# Reading a nanobody interface, one mutation at a time

The target is a nuclear transport factor 2 family protein from Chitinophagaceae, possibly one domain of a longer chain. The binder is a nanobody, a single antibody domain that makes most of its contacts through three loops, CDR1, CDR2 and CDR3. Both the structures and the verdicts below are computed by a structure prediction model, and no experiment has tested them.

Target sequence: MKERAAIVQYYIEGYNEMNLEKMTAYMDPSIEFKNVSNGVVDMQLEGLAAFAEQAEQAMKLFASRKQEIIATRHVDGAVEVDINYHAVLAADLPDGLKKGQELSLDGTSIFTFDKHNKIRSITDIS

Starting nanobody: QVQLQESGGGLVQPGGSLRLSCAASGSDLSFFVMGWYRQAPGKQREPVAISSAGGTTNYAEPVKGRFTISRDNAQNKVYLQMNSLKPEDTAVYYCWLKLPYFSTESWGQGTQVTVSS

Structure prediction before any mutation:
Amino acid sequence: MKERAAIVQYYIEGYNEMNLEKMTAYMDPSIEFKNVSNGVVDMQLEGLAAFAEQAEQAMKLFASRKQEIIATRHVDGAVEVDINYHAVLAADLPDGLKKGQELSLDGTSIFTFDKHNKIRSITDIS
Amino acid sequence: QVQLQESGGGLVQPGGSLRLSCAASGSDLSFFVMGWYRQAPGKQREPVAISSAGGTTNYAEPVKGRFTISRDNAQNKVYLQMNSLKPEDTAVYYCWLKLPYFSTESWGQGTQVTVSS
Repeated sequence: MKERAAIVQYYIEGYNEMNLEKMTAYMDPSIEFKNVSNGVVDMQLEGLAAFAEQAEQAMKLFASRKQEIIATRHVDGAVEVDINYHAVLAADLPDGLKKGQELSLDGTSIFTFDKHNKIRSITDIS
Repeated sequence: QVQLQESGGGLVQPGGSLRLSCAASGSDLSFFVMGWYRQAPGKQREPVAISSAGGTTNYAEPVKGRFTISRDNAQNKVYLQMNSLKPEDTAVYYCWLKLPYFSTESWGQGTQVTVSS
């Protein structure tokens, strides 16, 4: 319970610091990552290498980024967090997005764990 | 402004094949999720095949084993190889890209695929 919530907090701290080592410190090598936007799975990664590669690409897009935990729930060993996400773009991007533009969303992240308290899956829902 | 240009659509008999191509213009698209949606008359636009910058792919269940998405980041292109086409695959196919996690996305104009005798 407390240990798994602390692992989630450490991951989010790593995310906010753009620190891949912290983000992956407690991940099972077979980790699954999924992003669901408006009911559509628009990203699914399997394995630590795929996760790390995508995470490094994401870091290049933002001058800053921050997930803020609004609420935490424990469900059958999983940790669910409601988050508020803010980011500032590092470069001009398609669809009229400009360097320095602020982006935000609200979402939920669901962390599942193996029996050794390693993160087995992360599902981001927005 | 990013421009997405589809090609490769057309009329094909059931069981046939088509290869759709989408060229994307822009300076740094390596992070974007790219893929294909389709819309049949009177229906909502639905996802078909999605590719991340890292090469991970997702397919809608009706097309698994028949359609293959591939991506050429050097040329900013994405392809959809469609095999064993069925009348149910008849739709306008849209090239699509999206900034992960956010609602920001771009759509092509669409290319018609018609599967009919």

Residues are numbered sequentially along each chain, not by an antibody scheme.

In the starting model, the nanobody sits over a target strand running from Val40 to Leu45, beside a helix that carries Gln57, Ala58 and Leu61 and a loop around Pro94. CDR1 reaches the helix and the loop: binder Phe31 lies on Gln57, Ala58 and Leu61, while Phe32 leans on Leu93 and Pro94. CDR2 follows the strand, with Ile50 against Asp42 and Thr56 against Leu45. CDR3 goes deepest. Its Lys98 forms a salt bridge with target Asp42, and its Phe102 sits among Phe62, Tyr85, Leu103 and Leu105.

Each candidate below changes the parent, meaning the best design so far. A candidate's mutations are carried forward only if it replaces the parent.

## Candidate 1: K98H, L99Y, E105Y

What happens if three CDR3 side chains change together? In the parent, Lys98 pairs with target Asp42, Leu99 rests on Leu93, and Glu105 only grazes Asp95.

Result: The candidate is expected to be a weaker binder, and the parent stays. The model doesn't settle on a reliable placement, so the new contacts can't be read. One plausible factor is charge, since histidine is mostly neutral at physiological pH and would pair less well with Asp42.

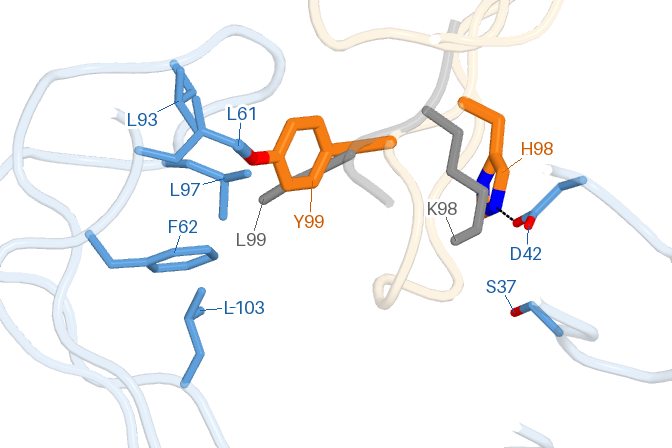
K98H and L99Y near target residues Asp42, Leu61 and Leu93, with the old side chains gray, the new ones orange and the target's residues blue. These views use one predicted model apiece and draw its polar contacts as dashes; the text follows the consensus of the predictions, so the two can differ.

## Candidate 2: S27Y

Can an aromatic residue in CDR1 make use of the loop around target Pro94? The parent's Ser27 has no lasting contact with the target.

Result: Predicted binding is essentially unchanged, so the parent stays. Tyr27 does reach Leu93 and Pro94, but binder Leu29 lets go of Pro94 and Phe32 lets go of Leu93. The likely reading is a swap, with one greasy contact replacing others on the same small patch.

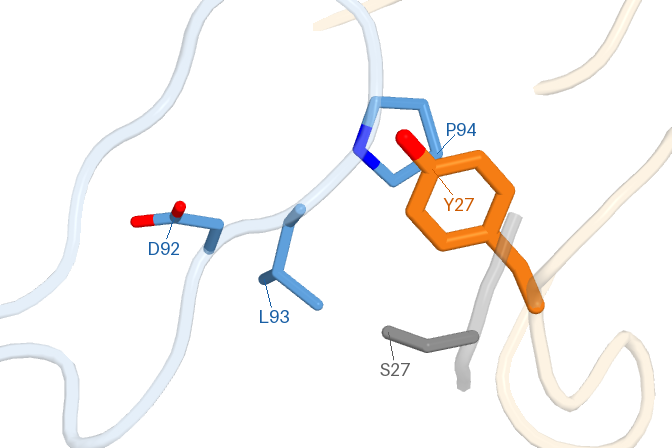
S27Y beside target residues Asp92, Leu93 and Pro94.

## Candidate 3: S27Y, S52T, A53V

What if the same tyrosine is joined by two slightly larger residues in CDR2? Ser52 and Ala53 sit over the target strand, where Ser52 brushes Leu45 and Gln54, and Ala53 brushes Gln54 alone.

Result: The candidate is more likely to bind, by the model, and becomes the parent with all three mutations. Thr52 now rests on target Asp42. Val53 covers Met43 and Gln54, and its backbone pairs with the backbones of Asp42 and Gln44. Tyr27's side chain hydrogen-bonds to the backbone of Asp92 and Leu93. Since S27Y alone made no difference, the gain probably owes more to the CDR2 pair, whose added methyl groups give fuller cover, though the two aren't separated from each other.

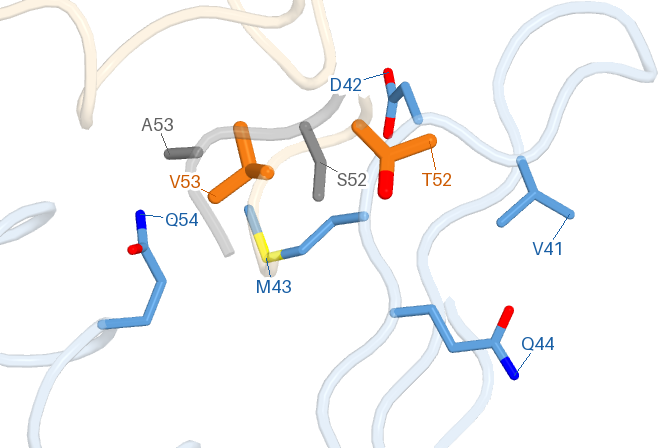
S52T and A53V over target residues Asp42, Met43, Gln44 and Gln54.

## Candidate 4: V33L, T56R, L99I

Do two reshaped greasy residues and one new positive charge suit this surface? In the parent, Val33 touches target Asp42, Thr56 skims Gln44, and Leu99 lies on Leu93.

Result: Predicted binding is weaker, and the parent stays. Arg56 finds a salt bridge with target Glu46, while Leu33 and Ile99 keep their predecessors' contacts. Tyr101, however, loses its backbone hydrogen bond to Asp42. The new charge pair seems not to make up for disturbance elsewhere, but the contacts don't show which mutation is to blame.

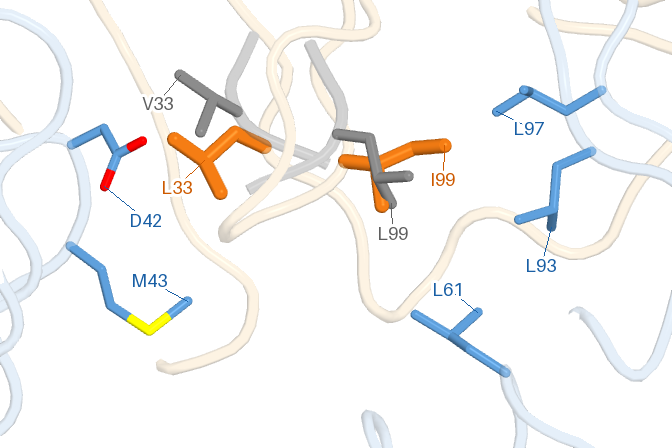
V33L and L99I near target residues Asp42, Leu61 and Leu93.

## Candidate 5: P100G, Y101F, T104Y

How much do the middle and far end of CDR3 tolerate? The parent's Pro100 covers target Met43. Tyr101 touches Asn35 and Asp124 and hydrogen-bonds to Asp42 through its backbone, and Thr104 rests on Leu97.

Result: This one is less likely to bind, by the model, so the parent stays. No dependable pose emerges to compare. Glycine has no side chain to cover Met43, which may contribute, but the three changes can't be told apart.

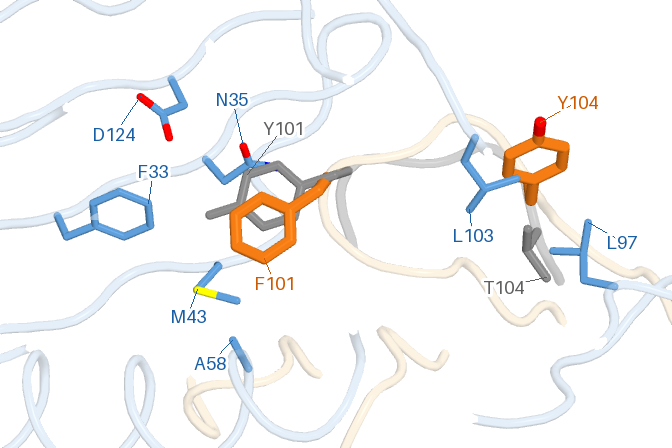
Y101F and T104Y near target residues Asn35, Leu97 and Asp124.

## Candidate 6: Y27T

Is the parent's Tyr27 needed? It lies across target Asp92, Leu93 and Pro94, with side-chain hydrogen bonds to the backbone of the first two.

Result: Predicted binding holds level, and the parent keeps its tyrosine. Thr27 merely skims Leu93, while binder Tyr101 picks up a hydrogen bond to target Asp124. Together with candidate 2, this suggests that contacts at position 27 add little, perhaps because they lie at the margin of the interface.

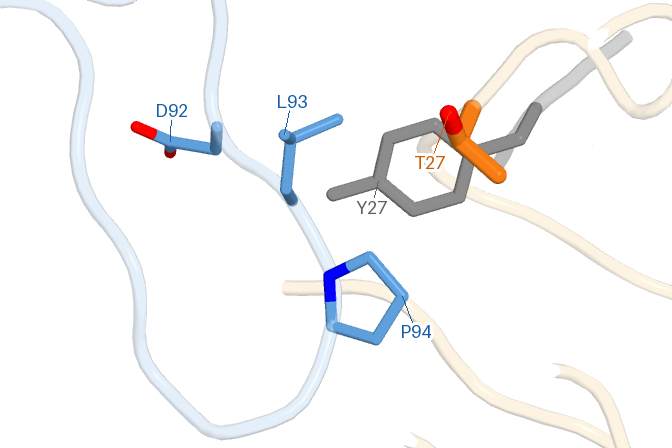
Y27T beside target residues Asp92, Leu93 and Pro94.

## Candidate 7: V33K, P100Y, Y101R

Would bigger, more charged side chains help near target Asp42 and Asp124? The parent's Val33 touches Asp42, Pro100 covers Met43, and Tyr101 sits by Asn35 and Asp124.

Result: The candidate is predicted to destabilize the complex, and the parent stays. The model offers no trustworthy pose. Lysine and arginine are costly to bury, which may outweigh any attraction to the nearby acids, though the trio doesn't show where the harm lies.

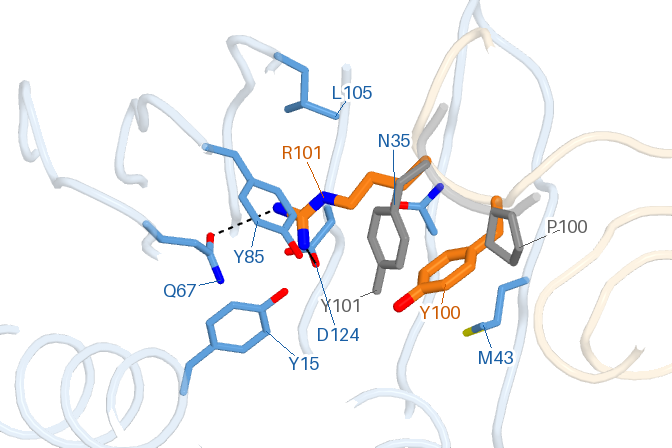
P100Y and Y101R near target residues Asn35, Met43 and Asp124.

## Candidate 8: T52S, V53A, G54D

What does CDR2 lose or gain from two trimmed side chains and one new acid? In the parent, Thr52 rests on target Asp42, Val53 covers Met43 and Gln54 while pairing with the strand's backbone, and Gly54 skims Gln44 and Leu45.

Result: The candidate is expected to be a much weaker binder, so the parent stays. Its placement is too uncertain to give contacts. Serine and alanine have fewer methyl groups to cover the strand, which fits the gain seen when Thr52 and Val53 arrived, but Asp54 changed at the same time.

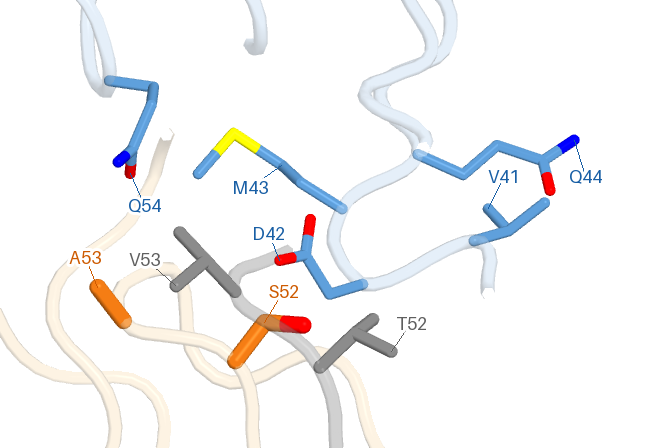
T52S and V53A near target residues Asp42, Met43, Gln44 and Gln54.

## Candidate 9: G54N, T104V, S106N

Can small adjustments at the edges of CDR2 and CDR3 improve the fit? The parent's Gly54 skims target Gln44 and Leu45, Thr104 lies on Leu97, and Ser106 lies on Pro94.

Result: Predicted binding is weaker, and the parent stays. Asn54 reaches Leu45 and Val104 keeps Leu97, but Asn106 gives up Pro94 for a glancing touch on Asp95. Val53 also loses its backbone pairing with both Asp42 and Gln44. That lost grip on the strand is a reasonable suspect, though its cause can't be assigned.

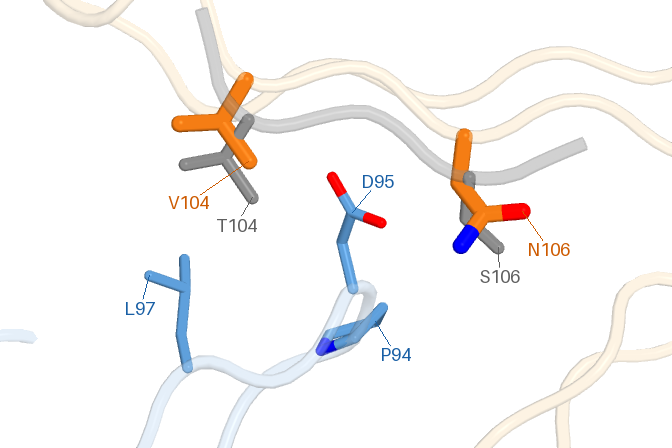
T104V and S106N near target residues Pro94, Asp95 and Leu97.

## Candidate 10: P100M

What can a long, flexible, greasy side chain do in the middle of CDR3? The parent's Pro100 touches only target Met43.

Result: The candidate is expected to be a much stronger binder and becomes the parent. Met100 keeps Met43 and extends to Ala58 and Leu61 on the helix. Nearby, Trp96 meets Val40, and Thr56's side chain hydrogen-bonds to the backbone of Gln44, while Val53 gives up its pairing with Gln44. The likely reason is reach, as methionine can cover both strand and helix. Because this mutation stands alone, the gain belongs to it.

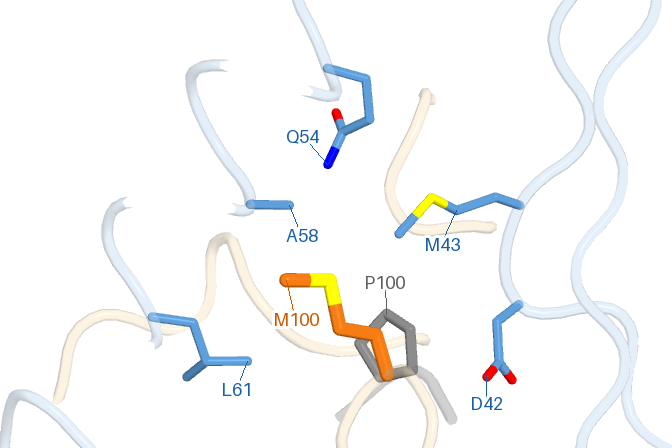
P100M between target residues Met43, Ala58 and Leu61.

## Candidate 11: L29Y, L97I, K98R

Does arginine do lysine's job at position 98, alongside two changes to greasy residues? The parent's Lys98 forms a salt bridge with target Asp42, hydrogen-bonds to Ser37 and lies against Val40. Leu29 and Leu97 have no steady target contact.

Result: Predicted binding is much weaker, so the parent stays. Arg98 keeps the salt bridge but leaves Val40, and Tyr29 gains Pro94. Trp96 loses Val40 and Met100 loses Leu61. Arginine's bulkier head may crowd a place that fits lysine, but these modest shifts don't fully explain so large a drop.

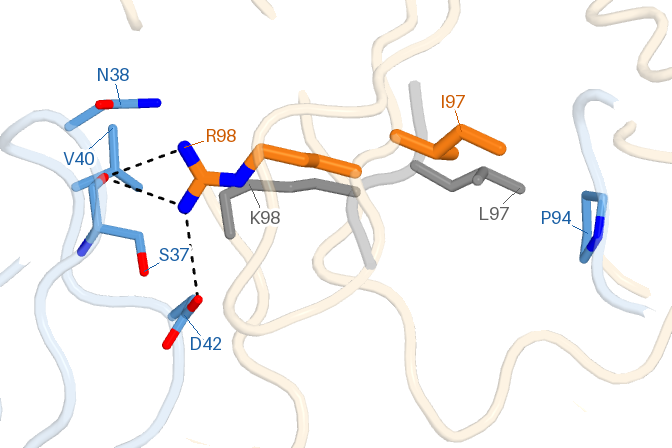
L97I and K98R near target residues Ser37, Val40 and Asp42.

## Candidate 12: G54D

How does an acid at position 54 fare by itself, now that Met100 is in place? The parent's Gly54 skims target Leu45 and Gln54.

Result: The candidate is predicted to stabilize the complex and becomes the parent. Asp54 rests on Met43 and Leu45, and its side chain hydrogen-bonds to the backbone of Gln44. Glycine has no side chain to offer such a bond, which probably explains the gain. The same mutation was part of candidate 8, so that failure need not be its fault.

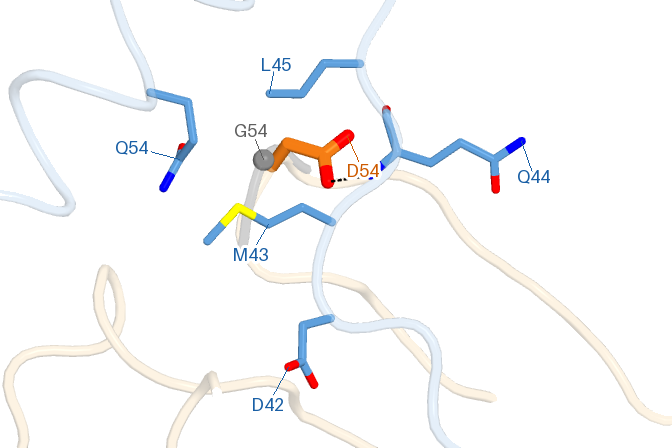
G54D over target residues Met43, Gln44 and Leu45.

## Candidate 13: T52D, K98Y, Y101N

What if the charges facing target Asp42 are rearranged? In the parent, Thr52 lies on Val41 and Asp42, and Lys98 forms its salt bridge with Asp42. Tyr101 spreads over Asn35, Met43, Leu61 and Phe62.

Result: This candidate is far less likely to bind, by the model, and the parent stays. No firm pose is available. The trio puts an acid near Asp42 and removes the lysine that balances it, so repulsion is a fair guess, although the loss of Tyr101 may matter too.

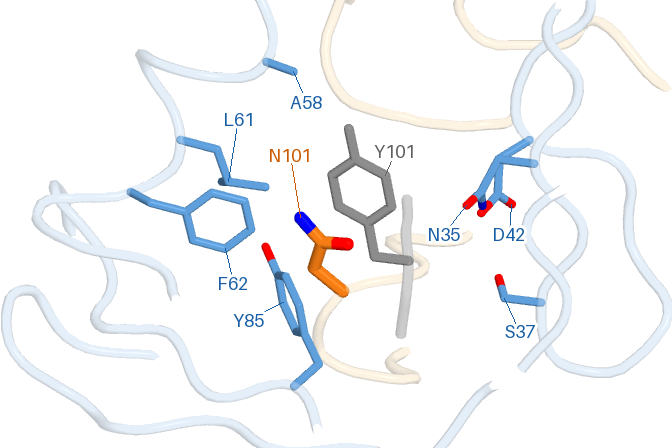
Y101N near target residues Asn35, Leu61 and Phe62.

## Candidate 14: T52Y, D54T, S103Q

Could larger side chains at 52 and 103 go with a threonine at 54? The parent's Thr52 touches target Val41 and Asp42, Asp54 hydrogen-bonds to the backbone of Gln44, and Ser103 just meets Asn38.

Result: The candidate is predicted to destabilize the complex severely, so the parent stays. Tyr52 keeps the old contacts and Gln103 lies on Asn38. Thr54 holds Leu45 but loses Met43 and the hydrogen bond, and Val53 loses its backbone pairing with Asp42. A weaker hold on the strand may be part of the cause, but the three mutations can't be separated.

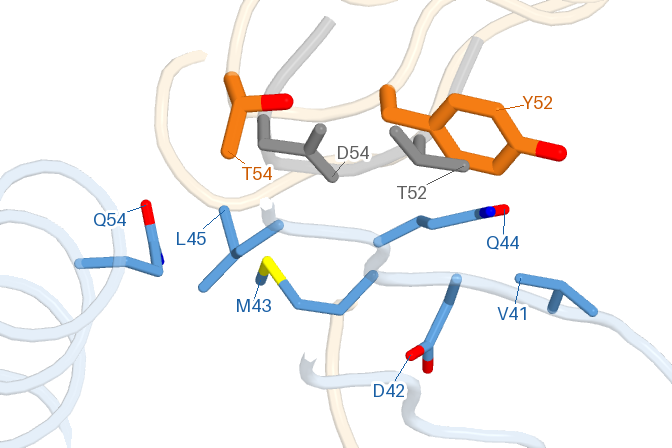
T52Y and D54T over target residues Asp42, Met43, Gln44 and Leu45.

## Candidate 15: F32Y, T56I, T104I

What follows from one added hydroxyl and two threonines turned into isoleucines? The parent's Phe32 leans on target Pro94, Thr56 hydrogen-bonds to the backbone of Gln44, and Thr104 rests on Leu97.

Result: The candidate is expected to be a stronger binder and becomes the parent with all three mutations. Ile104 keeps Leu97, Tyr27 gains a hydrogen bond to Asp95, and Val33 reaches Val40. Tyr32 and Ile56 touch the target only lightly, and the Thr56 hydrogen bond is gone. A greasier partner for Leu97 may help, but the contacts don't show which mutation matters most.

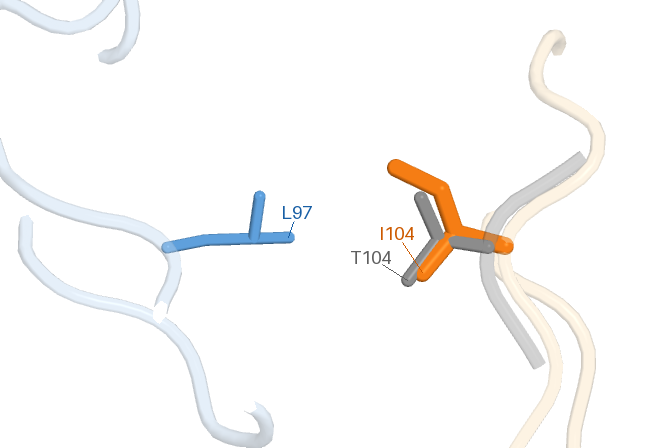
T104I against target residue Leu97.

## Candidate 16: Y32R

Is a positive charge useful beside target Asp95? The parent's Tyr32 lightly touches Leu93 and Pro94.

Result: Predicted binding is weaker, and the parent stays. Arg32 does form a salt bridge with Asp95. Yet binder Ser30 loses its hydrogen bond to Gln57, and Val33 loses Val40. The likely lesson is that one new charge pair doesn't repay contacts lost around it.

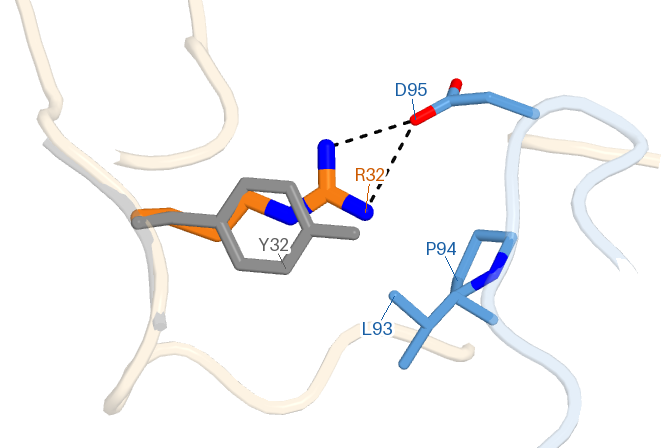
Y32R near target residues Leu93, Pro94 and Asp95.

## Candidate 17: Y27E, M100H, I104M

How do an acid in CDR1 and two new CDR3 side chains compare with what they replace? In the parent, Tyr27 lies on target Pro94 and hydrogen-bonds to Asp95. Met100 covers Asp42, Met43, Ala58 and Leu61, and Ile104 rests on Leu97.

Result: The candidate is expected to be a much weaker binder, so the parent stays. His100 keeps Met43 and meets Asn35 but loses the helix, while Met104 holds Leu97 and adds Asp95. Glu27 keeps only Pro94. Swapping greasy methionine for more polar histidine is a likely contributor, though not an isolated one.

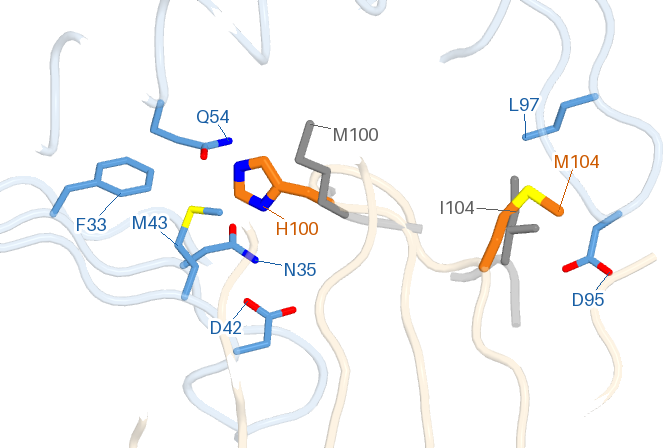
M100H and I104M near target residues Asn35, Met43, Asp95 and Leu97.

## Candidate 18: L99S

What does Leu99 contribute by itself? In the parent it lies against target Leu61 and Leu93.

Result: Predicted binding is much weaker, and the parent stays. The model no longer gives a confident placement. Serine is small and polar, a poor match for two leucines, and as the only change it accounts for the whole drop.

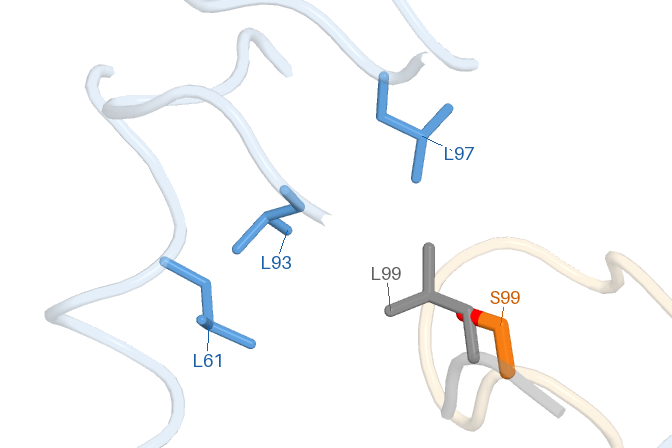
L99S near target residues Leu61 and Leu93.

## The final design

The best design is the parent that came out of candidate 15. It carries S27Y, F32Y, S52T, A53V, G54D, T56I, P100M and T104I, and it is expected to be a much stronger binder than the starting nanobody, with a confidently modelled interface.

Final nanobody: QVQLQESGGGLVQPGGSLRLSCAASGYDLSFYVMGWYRQAPGKQREPVAISTVDGITNYAEPVKGRFTISRDNAQNKVYLQMNSLKPEDTAVYYCWLKLMYFSIESWGQGTQVTVSS

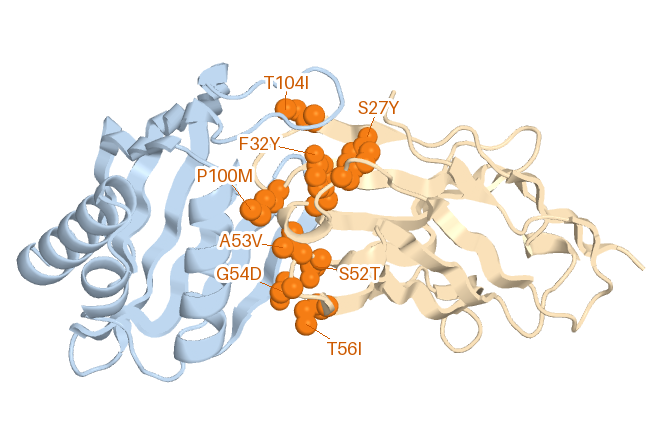
The whole final complex, with the target pale blue, the binder pale orange and the side chains that differ from the start shown as orange spheres.

## What this target wants from a binder

The predictions favor a nanobody that grips the target's Val40 to Leu45 strand and fills the greasy ground between that strand and the neighboring helix.

CDR3 carries the clearest lessons. Position 100 wants a long, flexible, greasy side chain: methionine alone brought a large predicted gain, while glycine, tyrosine and histidine all appeared in weaker candidates, each with other changes. Position 99 wants leucine, since serine alone was very costly and tyrosine and isoleucine did poorly in company. Lysine at 98 is best kept to face Asp42, as histidine, arginine and tyrosine all came with losses, though never alone. Tyrosine at 101 also looks worth keeping, with the same caution. At 104, isoleucine came with a gain, while tyrosine, valine and methionine came with losses, always among other mutations.

In CDR2, aspartate at 54 helps by itself once Met100 is present, probably through its bond to the backbone of Gln44. Threonine at 52 and valine at 53 arrived together with a gain, and every candidate that altered them fell far behind, again in combination.

CDR1 is mixed. Position 27 accepts serine, threonine or tyrosine with little predicted effect. Position 32 does better with tyrosine than with arginine, and valine at 33 has no proven substitute.

What to avoid, by these predictions, is small or polar side chains where leucine or methionine meets the helix, a second acid close to Asp42, and new salt bridges at the edge bought by disturbing the contacts around them.